# Fitting a nanobody to the strands of carbon monoxide dehydrogenase subunit G

How can a binder grip a surface made mostly of β-strands, where small side chains lie among acidic and basic ones? Its loops must match shape and charge together, and repay the cost of displacing water from polar groups. This site, on bacterial carbon monoxide dehydrogenase subunit G, poses that problem to a nanobody.

Target sequence: MQHASRSPMKLSGAYRFDVPRARLWQTLMDTSVVGSCIPGVSAFTPLGGDRYEIELSVRVGIVSGSYKGTLAITDAVEPESYRMTVEGSGARTEIRGSGSLALADDDEGTELSFEGDVQVTGVLARVGQRLMGTVAKSQIDRFFDCLRAKAAEG

Starting nanobody: QVQLVESGGGSAQPGGSLRLSCAVSGSISIILSAGWFRQAPGKQRELVARIKRSSRKINYADSVKGRFTISRDNGWNTVYLQSNSLKPEDSAVYYCNVVSFDFSRRSKEDYWGQGTQVTVSS

The two are predicted to dock like this:
């Protein structure tokens, strides 16, 4: 396993949802809904043990391309929080991410918070890490916008 | 370790202005809200102003609406309170507050500064 000698690019965000935590948790754990909200996704396949295979396409500048990887969810405490890791690759570039997600009551709704890190190695490592972090944040924003609509439908 | 350090307090004449600043430092993952509270002698601490990150809502105490403005820099490293048209009733110790989520404890955590005195003379 390669050591991370450079500092990862840190990501964080907070999103308001107008549904209770239990509803949002169920939405987050719904593979069909989650898969439908990942921008550019072509596959989101359960592997068992809260692990998933992801295939997606990104169309953002020099990071454009097809990417394949795995997501693992661990340390889940329903309906409060979980941790996640992502390992993926595309365009001769490797991506490793890790983070945590938490749901807290906020009036009648829910405030979702996340923090995480992304590390890029390979062809785009010198330039790509900050750009990949920016792209990842944009993709995460789009994902949660989609999820907000889906959570409201149920 | 998270630290909040207030500055900008002091003495003012009625009708004057003071700009309070709160420097936020240390390892903090995400700020959910920031605000200012105040406490005058013999009174309970009261909310003056609060800004929430995700909803972008700003709440002011009725007693300061139209006179005080809360703001922050883009990185939430500094939170400000522009206090205009000051009155003797605004005299108090002003405290900066930040609410953050602590992922290792899985809870919201309140952080408080030590306060800065604002004194409005007659």
């Amino acid at each position: 396993m390669q050591h991370a000698s450079r500092s990862p690019m840190k990501l964080s965000g907070a999103y308001r949802f107008d549904v209770p935590r239990a509803r949002l948790w169920q939405t987050l754990m719904d593979t069909s809904v989650v898969g439908s909200c990942i921008p550019g996704v072509s596959a989101f396949t359960p592997l068992g043990g809260d692990r998933y295979e992801i295939e997606l396409s990104v169309r953002v500048g020099i990071v454009s391309g097809s990417y394949k990887g795995t997501l693992a969810i661990t340390d889940a405490v329903e309906p409060e929080s979980y941790r996640m890791t992502v390992e993926g690759s595309g365009a001769r570039t490797e991506i490793r991410g890790s983070g945590s997600l938490a749901l807290a009551d906020d009036d009648e709704g829910t405030e979702l918070s996340f923090e995480g890190d992304v590390q890029v190695t390979g062809v785009l490592a010198r330039v790509g890490q900050r750009l990949m972090g920016t792209v990842a944040k944009s993709q995460i924003d789009r994902f949660f916008d989609c999820l907000r609509a889906k959570a409201a439908e149920g | 370790q998270v630290q909040l350090v207030e500055s900008g307090g002091g003495s003012a004449q009625p009708g004057g202005s003071l700009r309070l600043s709160c420097a936020v430092s240390g390892s903090i993952s995400i700020i959910l809200s920031a605000g200012w509270f105040r406490q005058a002698p013999g009174k309970q601490r009261e909310l003056v102003a609060r800004i929430k990150r995700s909803s972008r809502k700003i709440n002011y105490a009725d007693s300061v609406k139209g006179r005080f403005t809360i703001s922050r820099d883009n990185g939430w490293n500094t939170v400000y309170l522009q206090s205009n048209s000051l009155k003797p009733e605004d005299s108090a110790v002003y405290y900066c507050n930040v609410v953050s989520f602590d992922f290792s404890r899985r809870s919201k955590e309140d952080y408080w500064g030590q306060g800065t005195q604002v004194t409005v003379s007659s």

All structures and binding outcomes here are computed, not measured. Residues are numbered sequentially along each chain, not by an antibody scheme. Every mutation is in the nanobody, whose binding loops are CDR1, CDR2 and CDR3. Each mutant is built on and compared with the template, the best design so far.

## 1. S29G

What happens when S29 in CDR1 loses its side chain?

Result: Predicted affinity is lower, and the starting design remains the template. S29 hydrogen-bonds to the target's E115, whereas the glycine mutant cannot be placed reliably. Losing the hydroxyl and loosening the loop may both contribute.

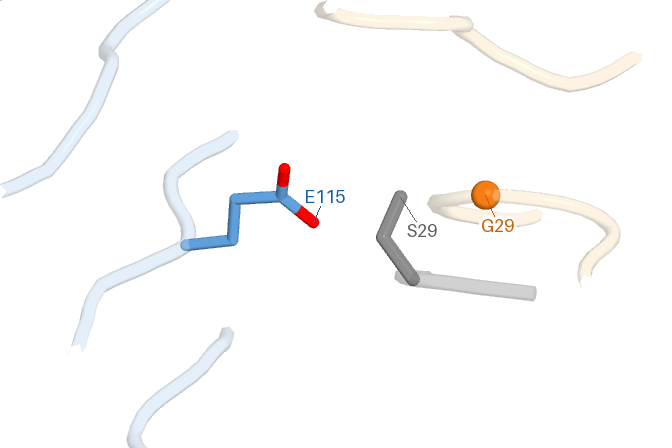
S29G beside the target's E115, with the old side chain gray, the new one orange and target residues blue. Dashes in these pictures mark polar contacts in a single prediction; the text goes by what most predictions agree on, which may be fewer bonds.

## 2. S29M

How does methionine fare at the same position?

Result: This mutant also comes out behind in the prediction, with an uncertain pose, and is set aside. Like glycine, methionine has no side-chain donor for the target's E115, which suggests that this carboxylate needs a polar partner.

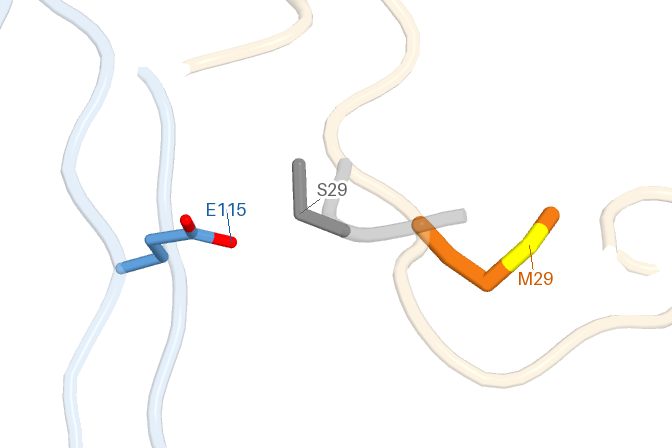
S29M with the target's E115.

## 3. K108R

Does exchanging one positive residue for another in CDR3 matter?

Result: The calculation favors K108R, which becomes the template. K108 only grazes the target's A104, D105 and E111, and R108 makes no consistent contact here. Arginine is chemically suited to acidic neighbors, but the contacts do not explain the gain.

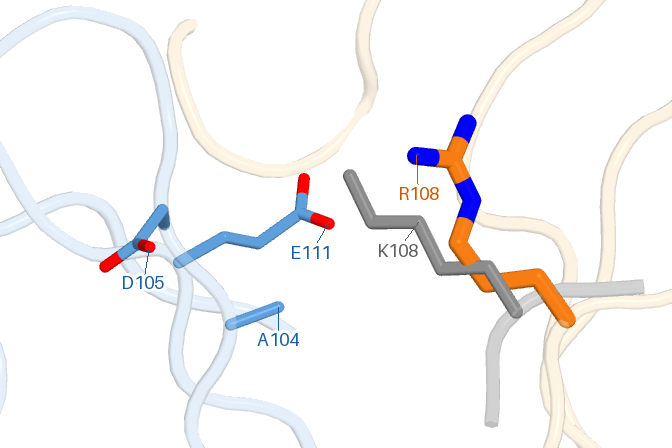
K108R with the target's A104, D105 and E111.

## 4. S55W and R106W

What follows from putting tryptophan into both CDR2 and CDR3?

Result: The modelled interaction gets much weaker, so neither mutation is kept. In the template, S55 rests against the target's R16, while R106 hydrogen-bonds to the target's S81 and D75 backbone. The mutant has no dependable pose. Added bulk or lost hydrogen bonds could be responsible, and the two mutations cannot be judged separately.

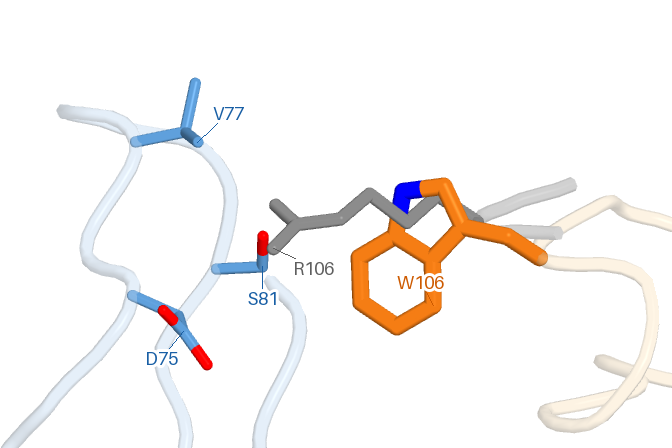
R106W, with the mutant laid onto the template's pose, near the target's D75, V77 and S81.

## 5. S54W

What does tryptophan do in place of S54 in CDR2?

Result: The mutant falls far behind in the prediction and is dropped. S54 nestles against the target's A14, Y15, R16 and E111, hydrogen-bonding to E111. With tryptophan, no clear binding arrangement emerges, probably because the ring cannot fit so close to the strands.

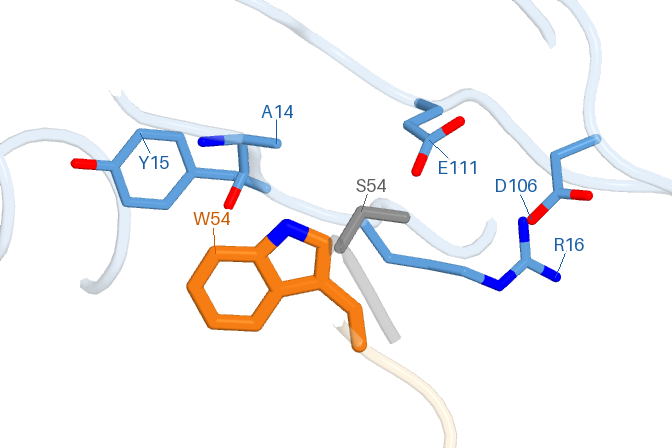
S54W among the target's A14, Y15, R16, D106 and E111.

## 6. S55T

What is the effect of adding a methyl group to S55?

Result: Predicted affinity is higher, and S55T joins the template. Threonine lies against the target's R16, as serine does. Elsewhere, the nanobody's R53 gains a hydrogen bond to the target's S12, while its R106 loses those to the target's D75 and S81. The branched side chain may steady CDR2 in a useful shape.

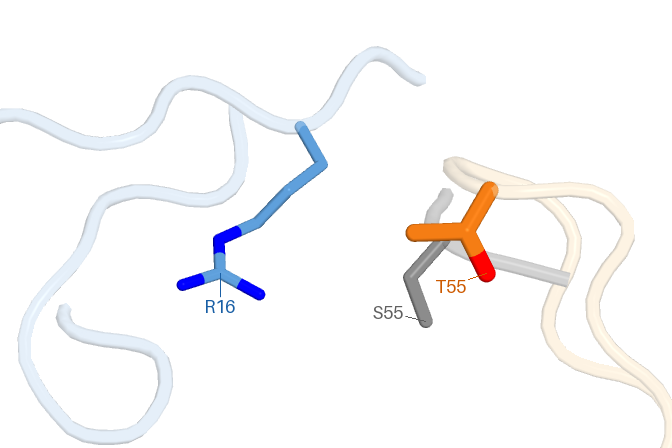
S55T beside the target's R16.

## 7. L32R and R53N

What if CDR1 gains an arginine while CDR2 loses one?

Result: The calculation strongly disfavors the pair, and the template stands. L32 lightly touches the target's A14, E111 and S113, while R53 hydrogen-bonds to the target's S12 and lies against A14. The mutant finds no convincing pose. Asparagine may be too short to replace R53, or arginine may fit poorly at 32.

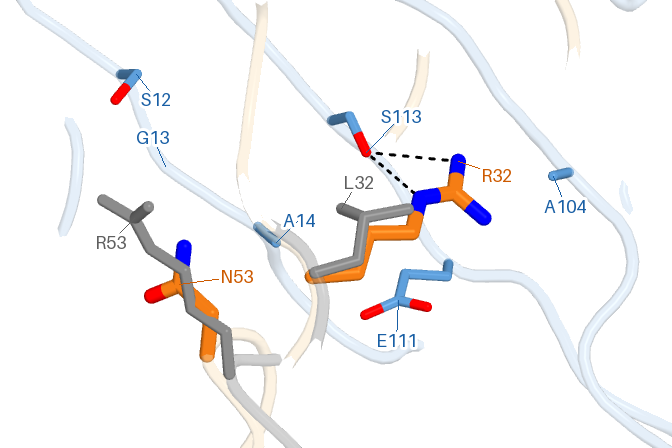
L32R and R53N with the target's S12, G13, A14, A104, E111 and S113.

## 8. T55R

How does arginine compare with threonine at position 55?

Result: Predicted affinity is far lower, so T55 stays. Threonine sits against the target's R16, but the arginine mutant cannot be positioned with confidence. A long cation next to another plausibly brings both crowding and repulsion.

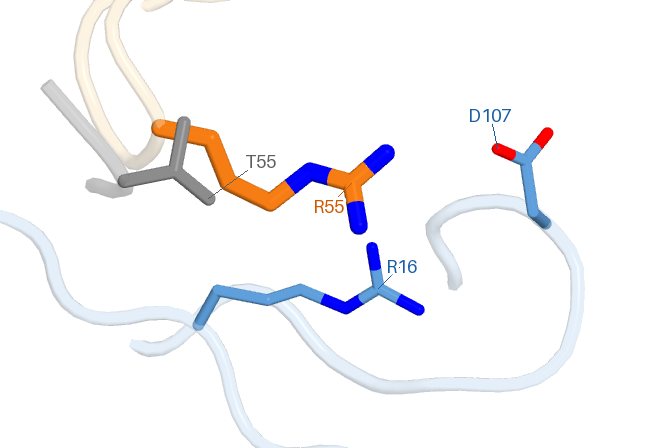
T55R with the target's R16 and D107.

## 9. I30L and F103Y

What comes of two conservative mutations, one in CDR1 and one in CDR3?

Result: The modelled interaction weakens sharply, and both are discarded. I30 contacts the target's S12 and G13. F103 spreads across two target strands, covering S100 to A102 and S113 to E115. The mutant's placement is unresolved. Either a buried hydroxyl at 103 or altered branching at 30 might spoil the fit.

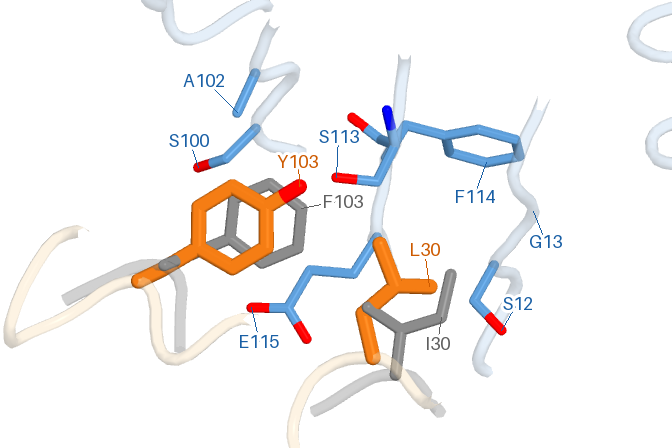
F103Y and I30L, with the mutant laid onto the template's pose, near the target's S12, G13, S100, A102, S113, F114 and E115.

## 10. S29R

What does a positive charge do at position 29?

Result: S29R comes out ahead in the prediction and is carried forward. In this template S29 only brushes the target's E115, whereas R29 lies along it and forms salt bridges with both E115 and D117. These apparently outweigh the like charge of the target's nearby K10. Since methionine fares poorly here, charge probably matters more than length alone. The nanobody's R106 also gains contact with the target's V77, and its R108 a hydrogen bond to the target's D105 backbone.

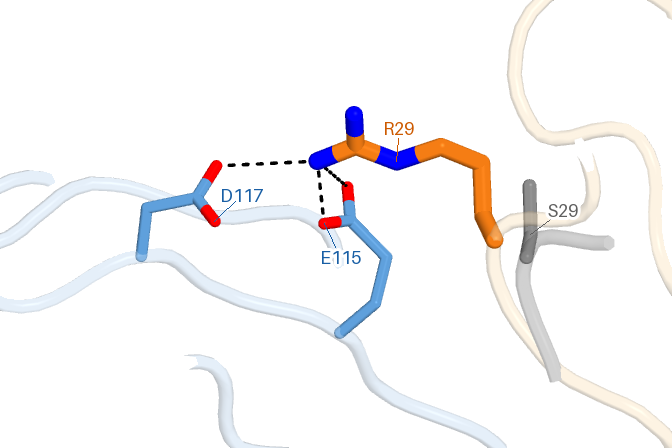
S29R with the target's E115 and D117.

## 11. I30V and I31P

How does CDR1 respond to a valine followed by a proline?

Result: The modelled interaction gets stronger, making this mutant the template. I30 touches the target's S12, G13 and A14, while V30 keeps only S12. I31 has no steady contact, and P31 just reaches S12.

Elsewhere, the nanobody's S54 gains a backbone-to-backbone hydrogen bond with the target's R16. Its R53 and F101 now meet the target's G13 and S113, respectively, while its R106 leaves V77. A trimmer, stiffer CDR1 may let the other loops settle closer, though neither mutation can be credited alone.

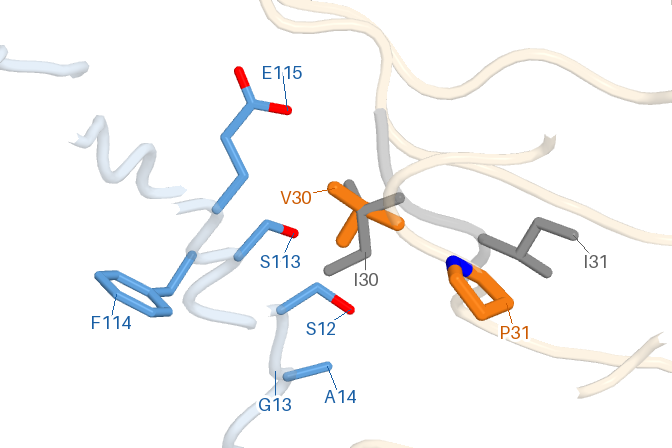
I30V and I31P with the target's S12, G13, A14, S113, F114 and E115.

## 12. L32N

What happens when L32 in CDR1 becomes a polar amide?

Result: The calculation disfavors L32N, so leucine stays. L32 packs against the target's E111, whereas N32 hydrogen-bonds to E111 and S113. The new bonds may not repay the cost of stripping water from the amide and giving up nonpolar contact.

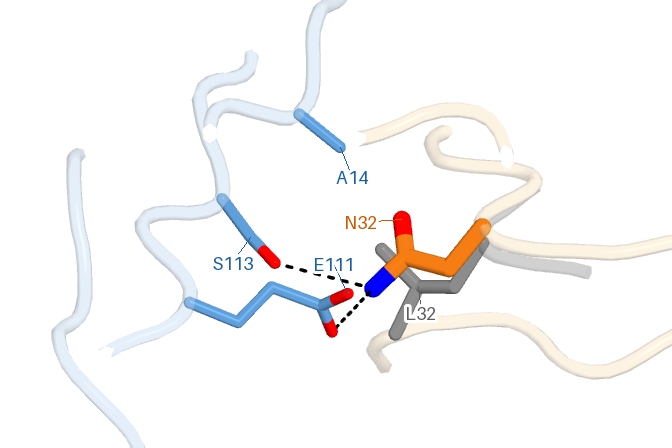
L32N with the target's A14, E111 and S113.

## 13. F101Y and R108K

What if CDR3 gains a hydroxyl at 101 and returns to lysine at 108?

Result: Predicted affinity is about the same, and the template is retained. Y101 covers the target's A102 and S113, just as F101 does. K108 keeps the salt bridge that R108 now makes with the target's E111, but lacks its hydrogen bond to the D105 backbone. Both mutations may be tolerated, or their effects may cancel.

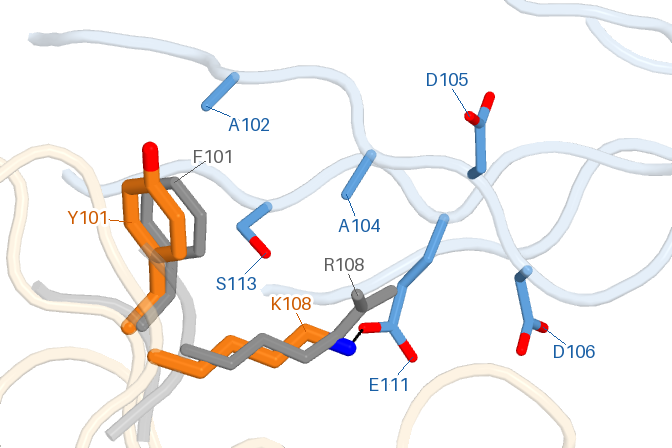
F101Y and R108K with the target's A102, A104, D105, D106, E111 and S113.

## 14. S54Q

How does a longer polar side chain fare at position 54?

Result: S54Q lands far behind in the prediction and is not kept. Glutamine still touches the target's A14 and Y15, but loses serine's hydrogen bonds to E111 and the R16 backbone. The nanobody's V30 and R53 also lose their hold on the target's S12. As with tryptophan, size is the likely problem: a larger residue seems to push the loops off the strand.

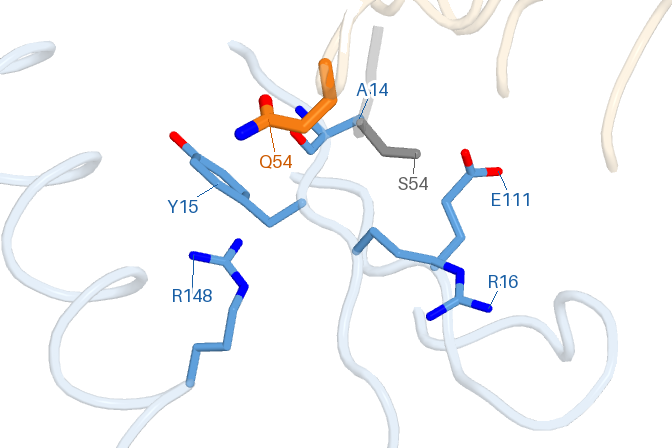
S54Q with the target's A14, Y15, R16, E111 and R148.

## 15. T55D and F103K

What follows from a negative charge in CDR2 and a positive one in CDR3?

Result: Predicted affinity drops steeply, and the template is unchanged. T55 leans on the target's R16, and F103 covers the patch around the target's A102 and F114. Although aspartate could in principle pair with R16, and lysine with the target's E115, the mutant has no reliable pose. Losing the broad aromatic contact is a plausible cause, but T55D may contribute.

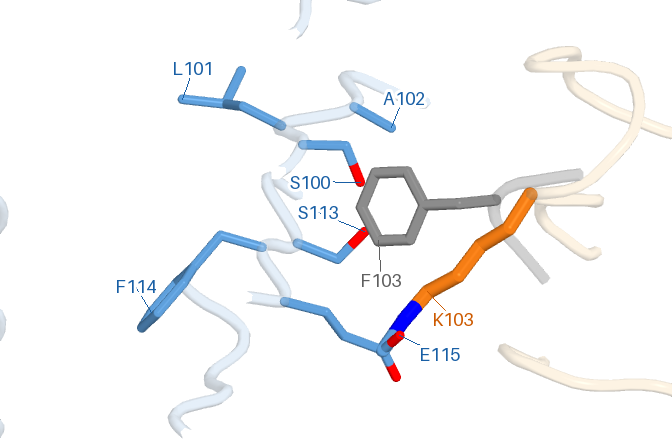
F103K with the target's S100, L101, A102, S113, F114 and E115.

## 16. F101V

What does valine do in place of F101 in CDR3?

Result: The modelled interaction gets weaker, so phenylalanine stays. F101 rests on the target's A102 and S113, while V101 scarcely reaches S113. The nanobody's R108 also loses its hydrogen bond to the target's D105 backbone. Its V30 and R106 gain contacts with the target's E115 and S81, and its R53 no longer sits near the target's like-charged K137, but these changes apparently do not compensate. Since tyrosine preserves the packing, a ring's reach probably matters here.

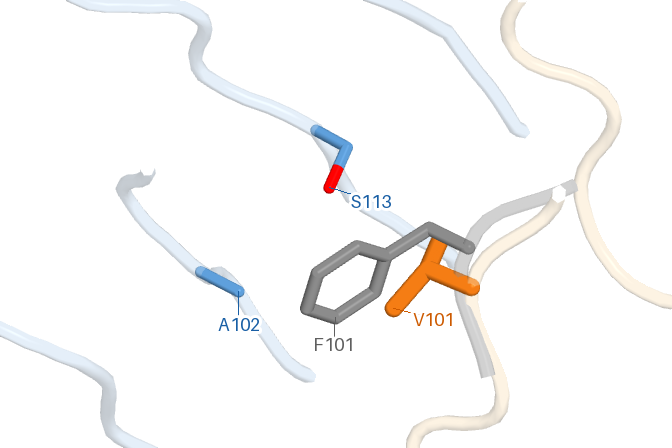
F101V with the target's A102 and S113.

## What this target wants from a binder

The best design is the mutant from trial 11, carrying S29R, I30V, I31P, S55T and K108R. It comes out far ahead of the start in the prediction, with a confidently modelled interface.

Final nanobody: QVQLVESGGGSAQPGGSLRLSCAVSGSIRVPLSAGWFRQAPGKQRELVARIKRSTRKINYADSVKGRFTISRDNGWNTVYLQSNSLKPEDSAVYYCNVVSFDFSRRSREDYWGQGTQVTVSS

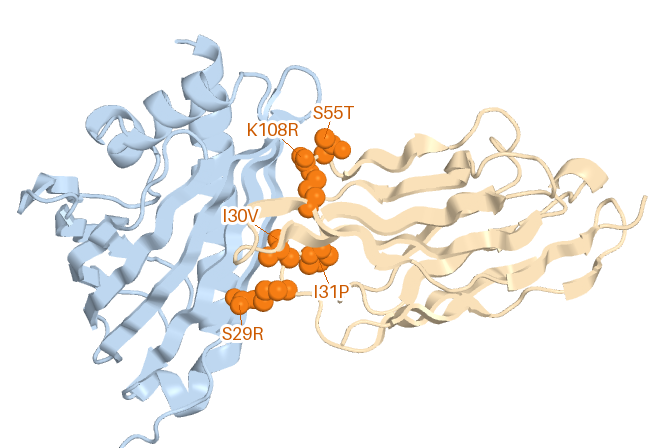
The final complex, with the target pale blue, the nanobody pale orange and side chains that differ from the start as orange spheres.

The predictions favor positive side chains facing the target's acidic groups. The nanobody's R29 pairs with E115 and D117, and its R108 with E111. Its K52, never mutated, pairs with D106.

Along the target strand from S12 to R16, they favor a close fit: a small serine at nanobody position 54, threonine at 55 and the V30–P31 pair in CDR1, with R53 hydrogen-bonding to the target's S12. Leucine is preferred to asparagine at 32.

Over the target's A102 and S113, they favor aromatic rings at nanobody positions 101 and 103. F103 makes a broad contact, although it is only ever mutated alongside another residue.

The calculations argue against enlarging residue 54, placing arginine at 55 beside the target's R16, shrinking 101 to valine, or leaving 29 without a polar group. They also caution against assuming that a new hydrogen bond is worth the packing it replaces.